Researcher: The site we want a nanobody to cover is chemically mixed. A small greasy patch on the target's helices is ringed by acidic and basic side chains, so a binder must bury hydrophobic surface while answering charges of both signs. The target is the B5 domain of the phenylalanine--tRNA ligase beta subunit from Thermobifida fusca. Numbering is sequential along each chain shown.
Target sequence: VPREPIVVRAGHAGRVAGVDYPVETEIARLRQVGCEVVQEGDTLKVTPPSWRPDLTDPNDLAEEVIRNEGYENIPA
Starting nanobody: QVQLQESGGGLVQPGGSLRLSCAASGFTFSTNFLRWYRQAPGEEREFVAFIGLSPGFTNYADSVKGRFTISRDNGKNTLYLQMNSLKPEDTAVYFCVAVDEDSNESWGQGTQVTVSS

The two are predicted to dock like this:
Amino acid sequence: VPREPIVVRAGHAGRVAGVDYPVETEIARLRQVGCEVVQEGDTLKVTPPSWRPDLTDPNDLAEEVIRNEGYENIPA
Amino acid sequence: QVQLQESGGGLVQPGGSLRLSCAASGFTFSTNFLRWYRQAPGEEREFVAFIGLSPGFTNYADSVKGRFTISRDNGKNTLYLQMNSLKPEDTAVYFCVAVDEDSNESWGQGTQVTVSS
């Protein structure tokens, strides 16, 4: 099945984690797991790789960013 | 609209245990990141724990690691916090927080936990 891009707001992963991740960090981590990422204004269009069928929704993507950045700096 | 209601707070002696629950109405939890925060009188809100979507995707503040366990039951649409080995410094109002796919945060009203002899 062709992979449709997942549309997320830029900075979503940081907001979910409660940490100020730069958007560049968010993009870099998604690309590290094999996603293609295109930023269009304040949104990202993210196309997951074919071997990651588990990545279907914005919060799946947020998990990948958080997993690769670590959890220790979750702010209050 | 999303509404969150915490329960299970109360007065407990040091070394005791409590289990907090957070029930959601108006939606299902399955696509939300869920968090617990706490706030002691005169203090800023402090992160306690989060649980993501994947099994075992959890993290804890260092001050509670090893004593608190966050869990979720998507079938009951409920978030839990098991608090063991409670200390006086755990005294606070505990808040349930849900973050949806659009970065919207929803907060409960909080439940008071008091650890005192």
């Amino acid at each position: 099945v062709p992979r449709e891009p997942i549309v997320v707001r830029a900075g979503h992963a940081g907001r979910v984690a409660g940490v100020d991740y730069p958007v560049e960090t968010e993009i870099a981590r998604l690309r590290q797991v094999g996603c293609e990422v295109v930023q269009e204004g304040d949104t990202l269009k993210v196309t997951p790789p074919s071997w990651r069928p588990d990545l279907t929704d914005p919060n799946d993507l947020a998990e990948e960013v958080i997993r690769n950045e670590g959890y220790e700096n979750i702010p209050a | 609209q999303v509404q969150l209601q915490e329960s299970g707070g109360g007065l407990v002696q040091p070394g005791g245990s409590l289990r907090l629950s957070c029930a959601a109405s108006g939606f299902t939890f399955s696509t939300n990141f869920l968090r617990w925060y706490r706030q002691a009188p005169g203090e800023e809100r402090e992160f306690v724990a989060f649980i993501g979507l994947s099994p075992g995707f959890t993290n804890y503040a260092d001050s509670v690691k090893g004593r608190f366990t966050i869990s979720r039951d998507n079938g009951k649409n409920t978030l839990y916090l098991q608090m063991n080995s409670l200390k006086p410094e755990d005294t606070a109002v505990y808040f349930c927080v849900a973050v949806d796919e659009d970065s919207n945060e929803s907060w409960g009203q909080g439940t008071q936990v008091t650890v005192s002899s």
What does the starting design do there?

Modeller: In its model, CDR1 and CDR2 cover the greasy patch. The binder's Phe33 lies against the target's Val16, Asn59, Glu63 and Ile66, while Phe57 covers Glu63, Ile66, Arg67 and Tyr71. Phe50 meets Tyr71 and Ile74, and Leu53 meets Asn59 and Glu63. Binder Arg35 hydrogen-bonds to the backbone of Val16. In CDR3, Ser103 hydrogen-bonds to His12 and Arg15, and Glu101 sits near Asp57, a like charge. Structures and outcomes here are all computed, with each predicted complex judged at its interface; nothing is measured, and whether any design really binds is unknown.

Researcher: The start is the first template. Trial 1 is S54Y, in CDR2. Might the S54Y variant be expected to bind the target more poorly?

Modeller: Yes, poorer binding is expected, so the template stays. Ser54 hydrogen-bonds to the target's Glu63 through both backbone and side chain. With Tyr54 the model finds no placement it can trust. Perhaps the much larger ring doesn't fit this loop as it stands.

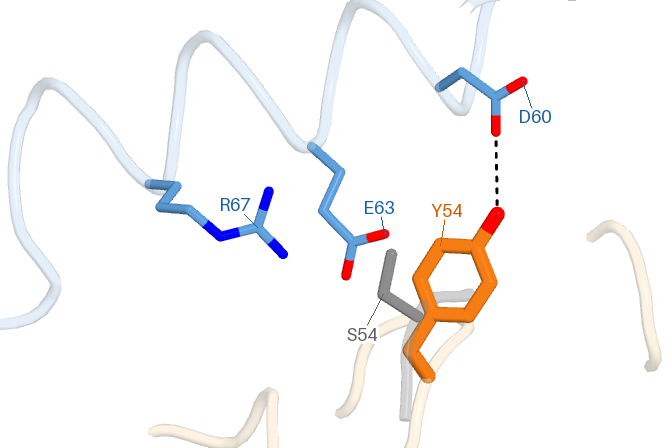
S54Y in close-up, old side chain gray, new one orange, and target residues Asp60, Glu63 and Arg67 blue. Each close-up shows one of several predicted models, with close polar atoms joined by dashes; the text counts only contacts that most of the models share.

Researcher: Trial 2 combines F33L in CDR1, L53I in CDR2 and D100W in CDR3. What's the effect of the three on binding to the target?

Modeller: Negative, by prediction; the template is unchanged. Phe33 and Leu53 both cover Asn59 and Glu63, while Asp100 only grazes His12 and Asn59. None of the replacements gets a reliable position. Losing the aromatic ring at 33 may matter, but the trial can't separate the three.

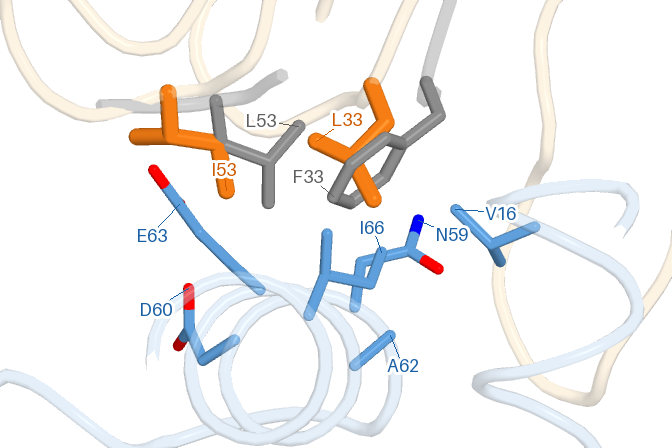
F33L and L53I beside target residues Val16, Asn59, Asp60, Ala62, Glu63 and Ile66.

Researcher: Trial 3 takes G52H and T58A in CDR2 with S103T in CDR3. Hypothetically, would this set make the binder worse at binding the target or better?

Modeller: Worse, and by a large predicted margin, so nothing is carried forward. Gly52 and Thr58 have only slight contact with Glu63 and Tyr71, whereas Ser103 holds His12 and Arg15. The variant's pose is too uncertain to read new contacts. Thr keeps the hydroxyl of Ser, so the contacts don't show which substitution does the harm.

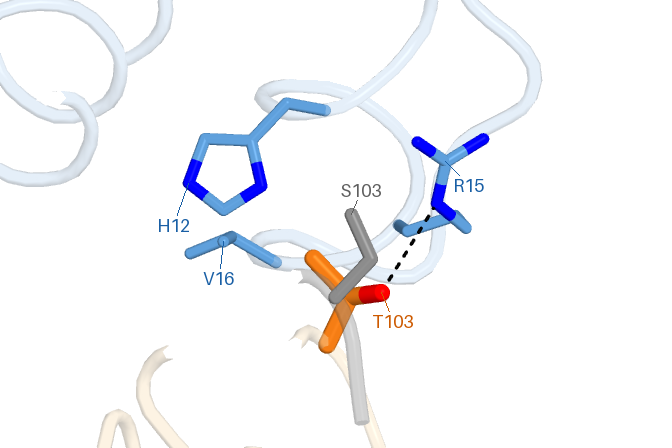
S103T beside target residues His12, Arg15 and Val16.

Researcher: Trial 4 is R35W, in CDR1. I would be grateful to learn whether the R35W variant is expected to keep, gain or lose binding to the target.

Modeller: Likely to lose binding; the template keeps Arg35. That side chain hydrogen-bonds to the backbone of the target's Val16. Trp35 has no dependable placement in the model, possibly because a bulky, uncharged ring is a poor stand-in for a flexible, charged chain.

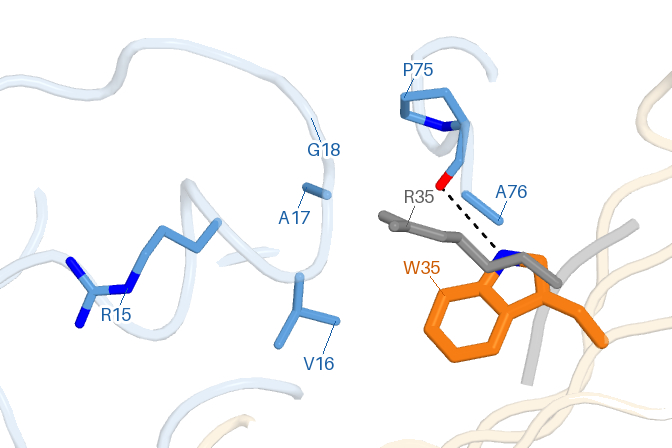
R35W beside target residues Arg15, Val16, Ala17, Gly18, Pro75 and Ala76.

Researcher: Trial 5 is F57L, in CDR2. Would F57L likely compromise the hold of the binder on the target?

Modeller: Unlikely; the predicted hold stays about the same, and with no gain the template keeps Phe57. Leu57 still covers Glu63 and Ile66 but gives up Arg67 and Tyr71. Elsewhere Phe33 picks up Ala62, and Phe47 lets go of Ile74. A smaller greasy side chain probably preserves enough of the hydrophobic contact.

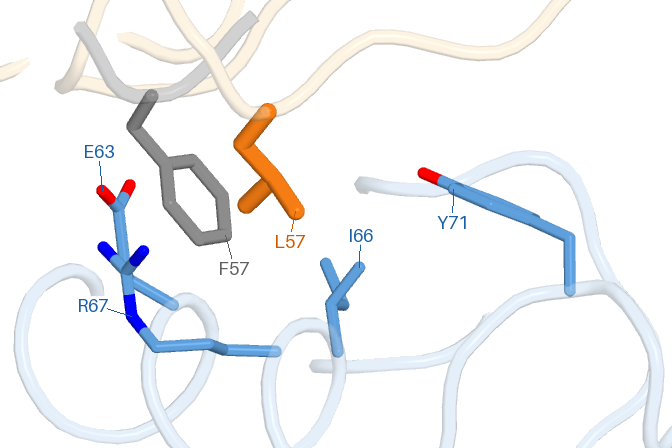
F57L beside target residues Glu63, Ile66, Arg67 and Tyr71.

Researcher: Trial 6 returns to CDR1 with R35I. Might the R35I variant be expected to bind the target more poorly?

Modeller: Yes, much poorer binding is expected, and Arg35 stays. Ile35 cannot be placed with any certainty. Its side chain has no hydrogen-bonding group, so it cannot replace Arg35's bond to the Val16 backbone, which is a likely part of the loss.

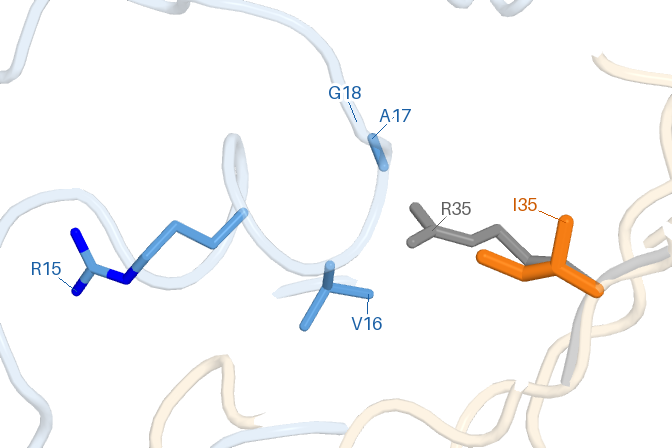
R35I, laid onto the earlier design's pose, beside target residues Arg15, Val16, Ala17 and Gly18.

Researcher: Trial 7 joins F50M and L53D in CDR2 with S103T in CDR3. What's the effect of this trio on binding to the target?

Modeller: Negative, and strongly so in the prediction; the template stands. Phe50 covers Tyr71 and Ile74, Leu53 covers Asn59 and Glu63, and Ser103 holds His12 and Arg15. The model commits to no position for the new side chains. Asp53 would bring a negative charge towards Glu63, a plausible problem, though the trio hides each one's share.

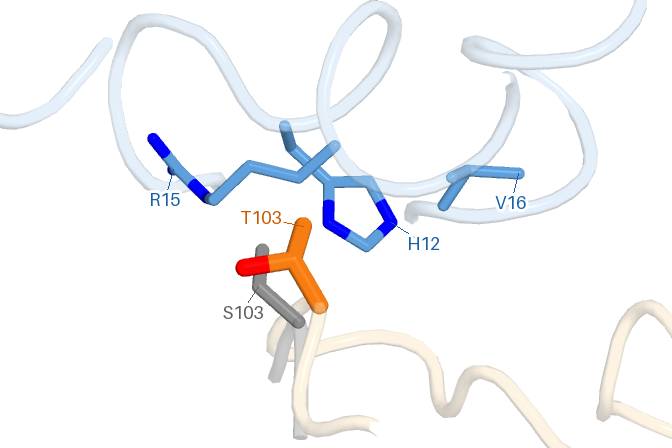
S103T, laid onto the earlier design's pose, beside target residues His12, Arg15 and Val16.

Researcher: Trial 8 is R35K. Hypothetically, would R35K make this binder worse at binding the target or better?

Modeller: Better, according to the prediction, so Lys35 joins the template. Lys35 makes the same hydrogen bond to the Val16 backbone as Arg35. That fits the losses with Trp and Ile: a long, positively charged chain seems to suit this spot. Why Lys should beat Arg, the contacts don't say.

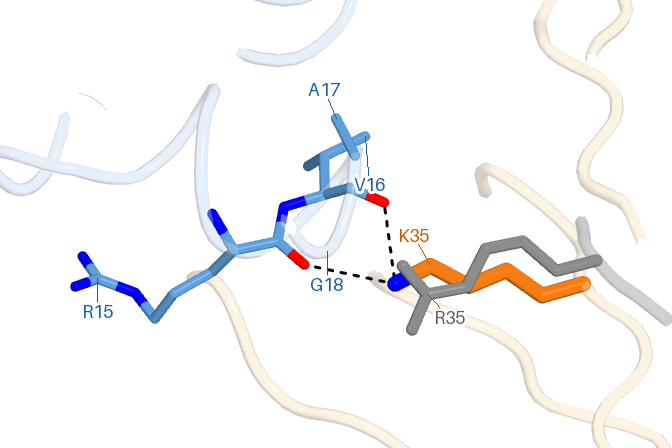
R35K beside target residues Arg15, Val16, Ala17 and Gly18.

Researcher: On the Lys35 template, trial 9 brings F33P in CDR1, S54H in CDR2 and S103G in CDR3. I would be grateful to learn whether this variant is expected to keep, gain or lose binding to the target.

Modeller: Likely to lose binding, and heavily; none of the three is kept. Phe33 covers Val16, Asn59, Glu63 and Ile66, Ser54 bonds to Glu63, and Ser103 bonds to His12 and Arg15. No new contact can be read with confidence. Pro33 lacks the aromatic ring and Gly103 has no side chain to bond with, so either may contribute.

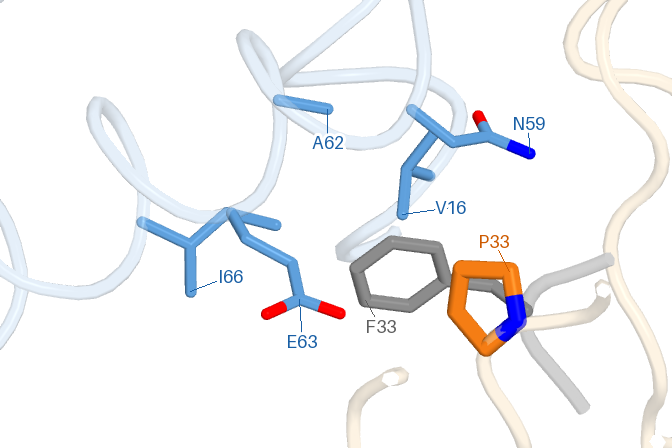
F33P beside target residues Val16, Asn59, Ala62, Glu63 and Ile66.

Researcher: Trial 10 is F57I. Would F57I likely compromise the hold of the binder on the target?

Modeller: Yes, likely compromising it, so Phe57 remains. Ile57 keeps Glu63 and Arg67 but loses Ile66 and Tyr71, and Phe33 also comes off Ile66. A new backbone hydrogen bond from Val99 to Asn59 doesn't make up for this in the prediction. The smaller side chain probably leaves the greasy patch less well covered.

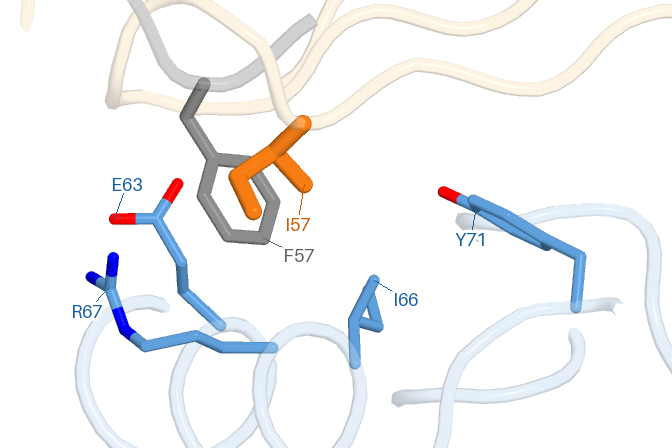
F57I beside target residues Glu63, Ile66, Arg67 and Tyr71.

Researcher: Trial 11 is D100R, in CDR3. Might the D100R variant be expected to bind the target more poorly?

Modeller: Yes, poorer binding is expected; Asp100 stays. Both Asp100 and Arg100 only brush His12 and Asn59. The one visible change is next door, where Glu101 loses its packing on Asn59. That is thin evidence, and the contacts don't really explain the result.

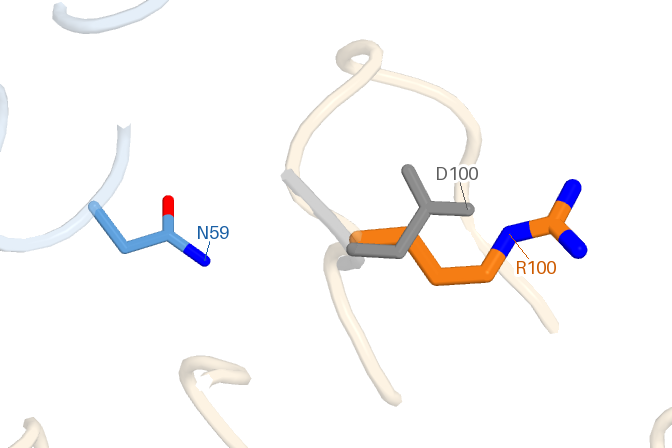
D100R beside target residue Asn59.

Researcher: Trial 12 is the neighbouring E101R. What's the effect of E101R on binding to the target?

Modeller: Positive, as predicted, and Arg101 enters the template beside Lys35. Glu101 sits by the target's Asp57, negative near negative. Arg101 forms a salt bridge with Asp57 and still packs on Pro58, while Val99 gains a backbone hydrogen bond to Asn59. Swapping repulsion for attraction is the likely reason.

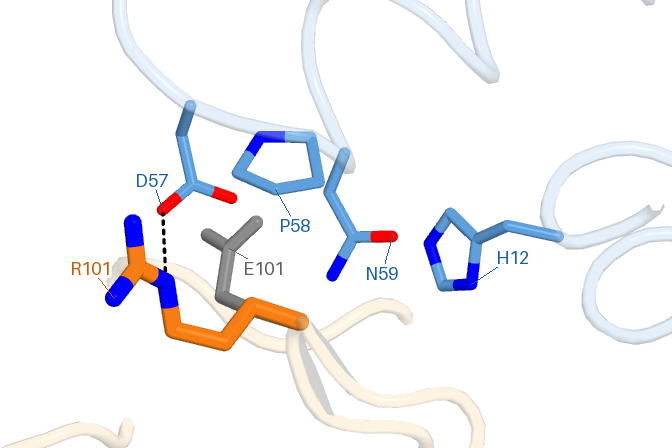
E101R beside target residues His12, Asp57, Pro58 and Asn59.

Researcher: Trial 13 combines T31N in CDR1, F57I in CDR2 and S103E in CDR3. Hypothetically, would these make this binder worse at binding the target or better?

Modeller: Better, in the prediction, and all three are carried forward. Glu103 forms salt bridges with Arg9 and Arg15 and keeps the hydrogen bond to His12. Asn31 keeps its backbone hydrogen bond to Asn59, and Ile57 covers Glu63, Ile66 and Arg67. Asp102 loses a backbone hydrogen bond to Arg9. The new charge pairing probably helps, but the substitutions weren't separated, and F57I alone was predicted to be worse on an earlier template.

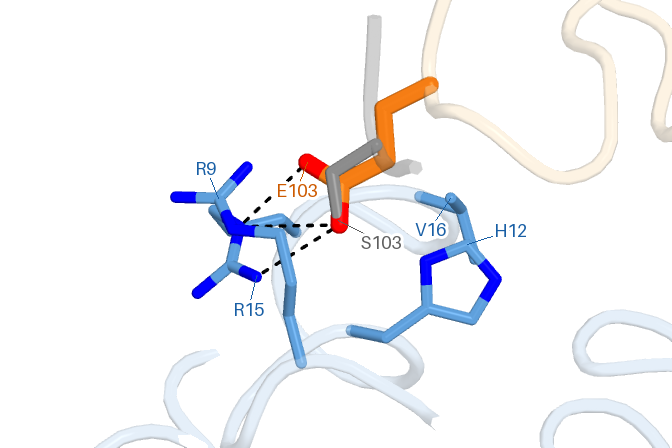
S103E beside target residues Arg9, His12, Arg15 and Val16.

Researcher: Trial 14 changes three neighbours in CDR2: S54Y, P55G and G56S. I would be grateful to learn whether this variant is expected to keep, gain or lose binding to the target.

Modeller: Likely to gain binding, so all three join the template. Tyr54 gives up Ser54's hydrogen bonds to Glu63 but packs on that residue. Ser56 gains a hydrogen bond to Arg67, and position 55 has no steady contact before or after. S54Y alone was predicted to be worse on the start; a more flexible Gly55 may help the loop take the ring, though the template had also changed.

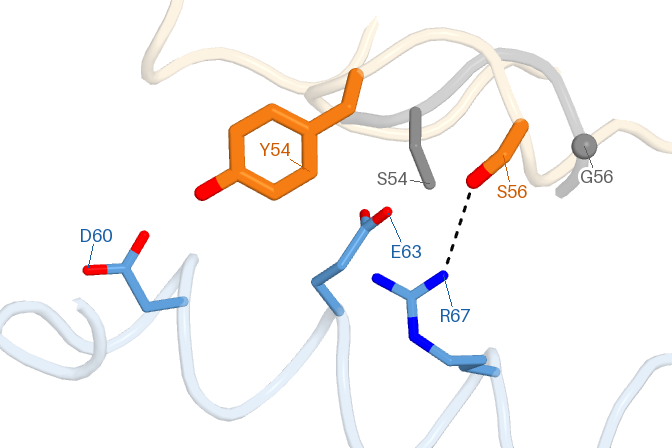
S54Y and G56S beside target residues Asp60, Glu63 and Arg67.

Researcher: Trial 15 sets F33Q in CDR1 with G52D and S56Q in CDR2. Would this set likely compromise the hold of the binder on the target?

Modeller: Yes, likely compromising it severely; the template is untouched. Phe33 now covers Val16, Asn59, Ala62, Glu63 and Ile66, Gly52 grazes Glu63, and Ser56 bonds to Arg67. The variant has no pose worth reading. Polar Gln33 suits a greasy patch poorly, and Asp52 puts a negative charge near Glu63; either could contribute.

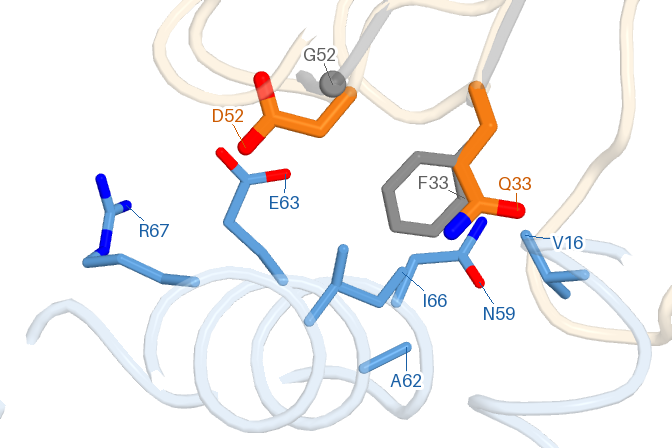
F33Q and G52D, laid onto the earlier design's pose, beside target residues Val16, Asn59, Ala62, Glu63, Ile66 and Arg67.

Researcher: Trial 16 is F50T, in CDR2. Might the F50T variant be expected to bind the target more poorly?

Modeller: Yes, poorer binding is expected, and Phe50 stays. Phe50 covers Val16, Ala17 and Tyr71; Thr50 reaches only Ala17. Lys35 and Val99 gain contacts with Val16, and Lys35 also bonds to the Arg15 backbone. Against that, Phe33 loses Ile66, Ser56 loses Arg67 and Asn59 of the binder loses Tyr71. The small, more polar Thr probably buries too little.

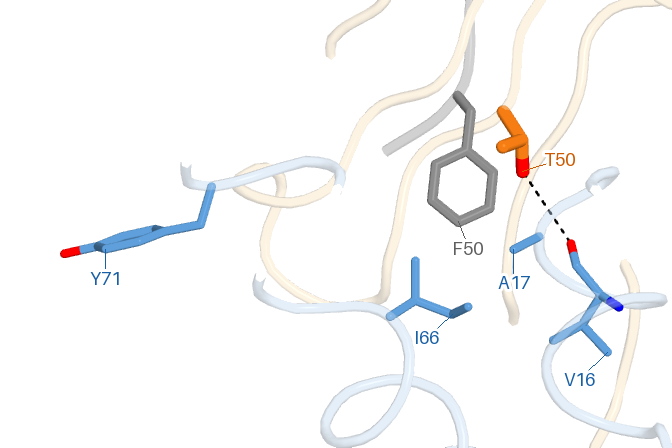
F50T beside target residues Val16, Ala17, Ile66 and Tyr71.

Researcher: Which design stands at the end?

Modeller: The template from trial 14, predicted to be far better than the start. It carries T31N, R35K, S54Y, P55G, G56S, F57I, E101R and S103E.
Final nanobody: QVQLQESGGGLVQPGGSLRLSCAASGFTFSNNFLKWYRQAPGEEREFVAFIGLYGSITNYADSVKGRFTISRDNGKNTLYLQMNSLKPEDTAVYFCVAVDRDENESWGQGTQVTVSS

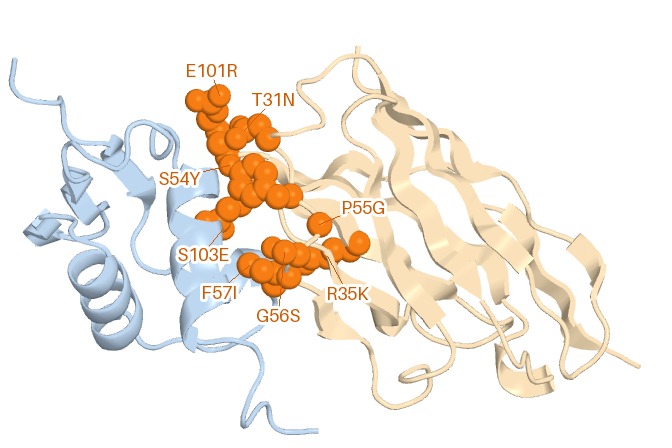
The whole final complex, target pale blue and binder pale orange, with side chains that differ from the start as orange spheres.

Researcher: So what does this target want from a binder?

Modeller: The predictions favor a greasy centre with matched charges around it. Keep Phe at 33 and 50, over Val16 and its neighbours: every replacement tried is predicted to be worse, though only F50T was tested alone. Leu53 also looks worth keeping, on combined trials only. Position 57 needs a hydrophobic side chain, but which one is best seems to depend on the rest of the design.

At 35, choose a long, positive side chain that can bond to the Val16 backbone; Lys is favored over Arg, and Trp and Ile are disfavored. At 101, a positive charge answers Asp57. At 103, a negative one probably answers Arg9 and Arg15, though Glu103 arrived with other changes. Tyr54 is favored only alongside Gly55 and Ser56.

Avoid a negative charge facing Asp57 and, more tentatively, near Glu63. Avoid polar or small side chains over the greasy patch, and leave Asp100 alone, even though its contacts don't show why.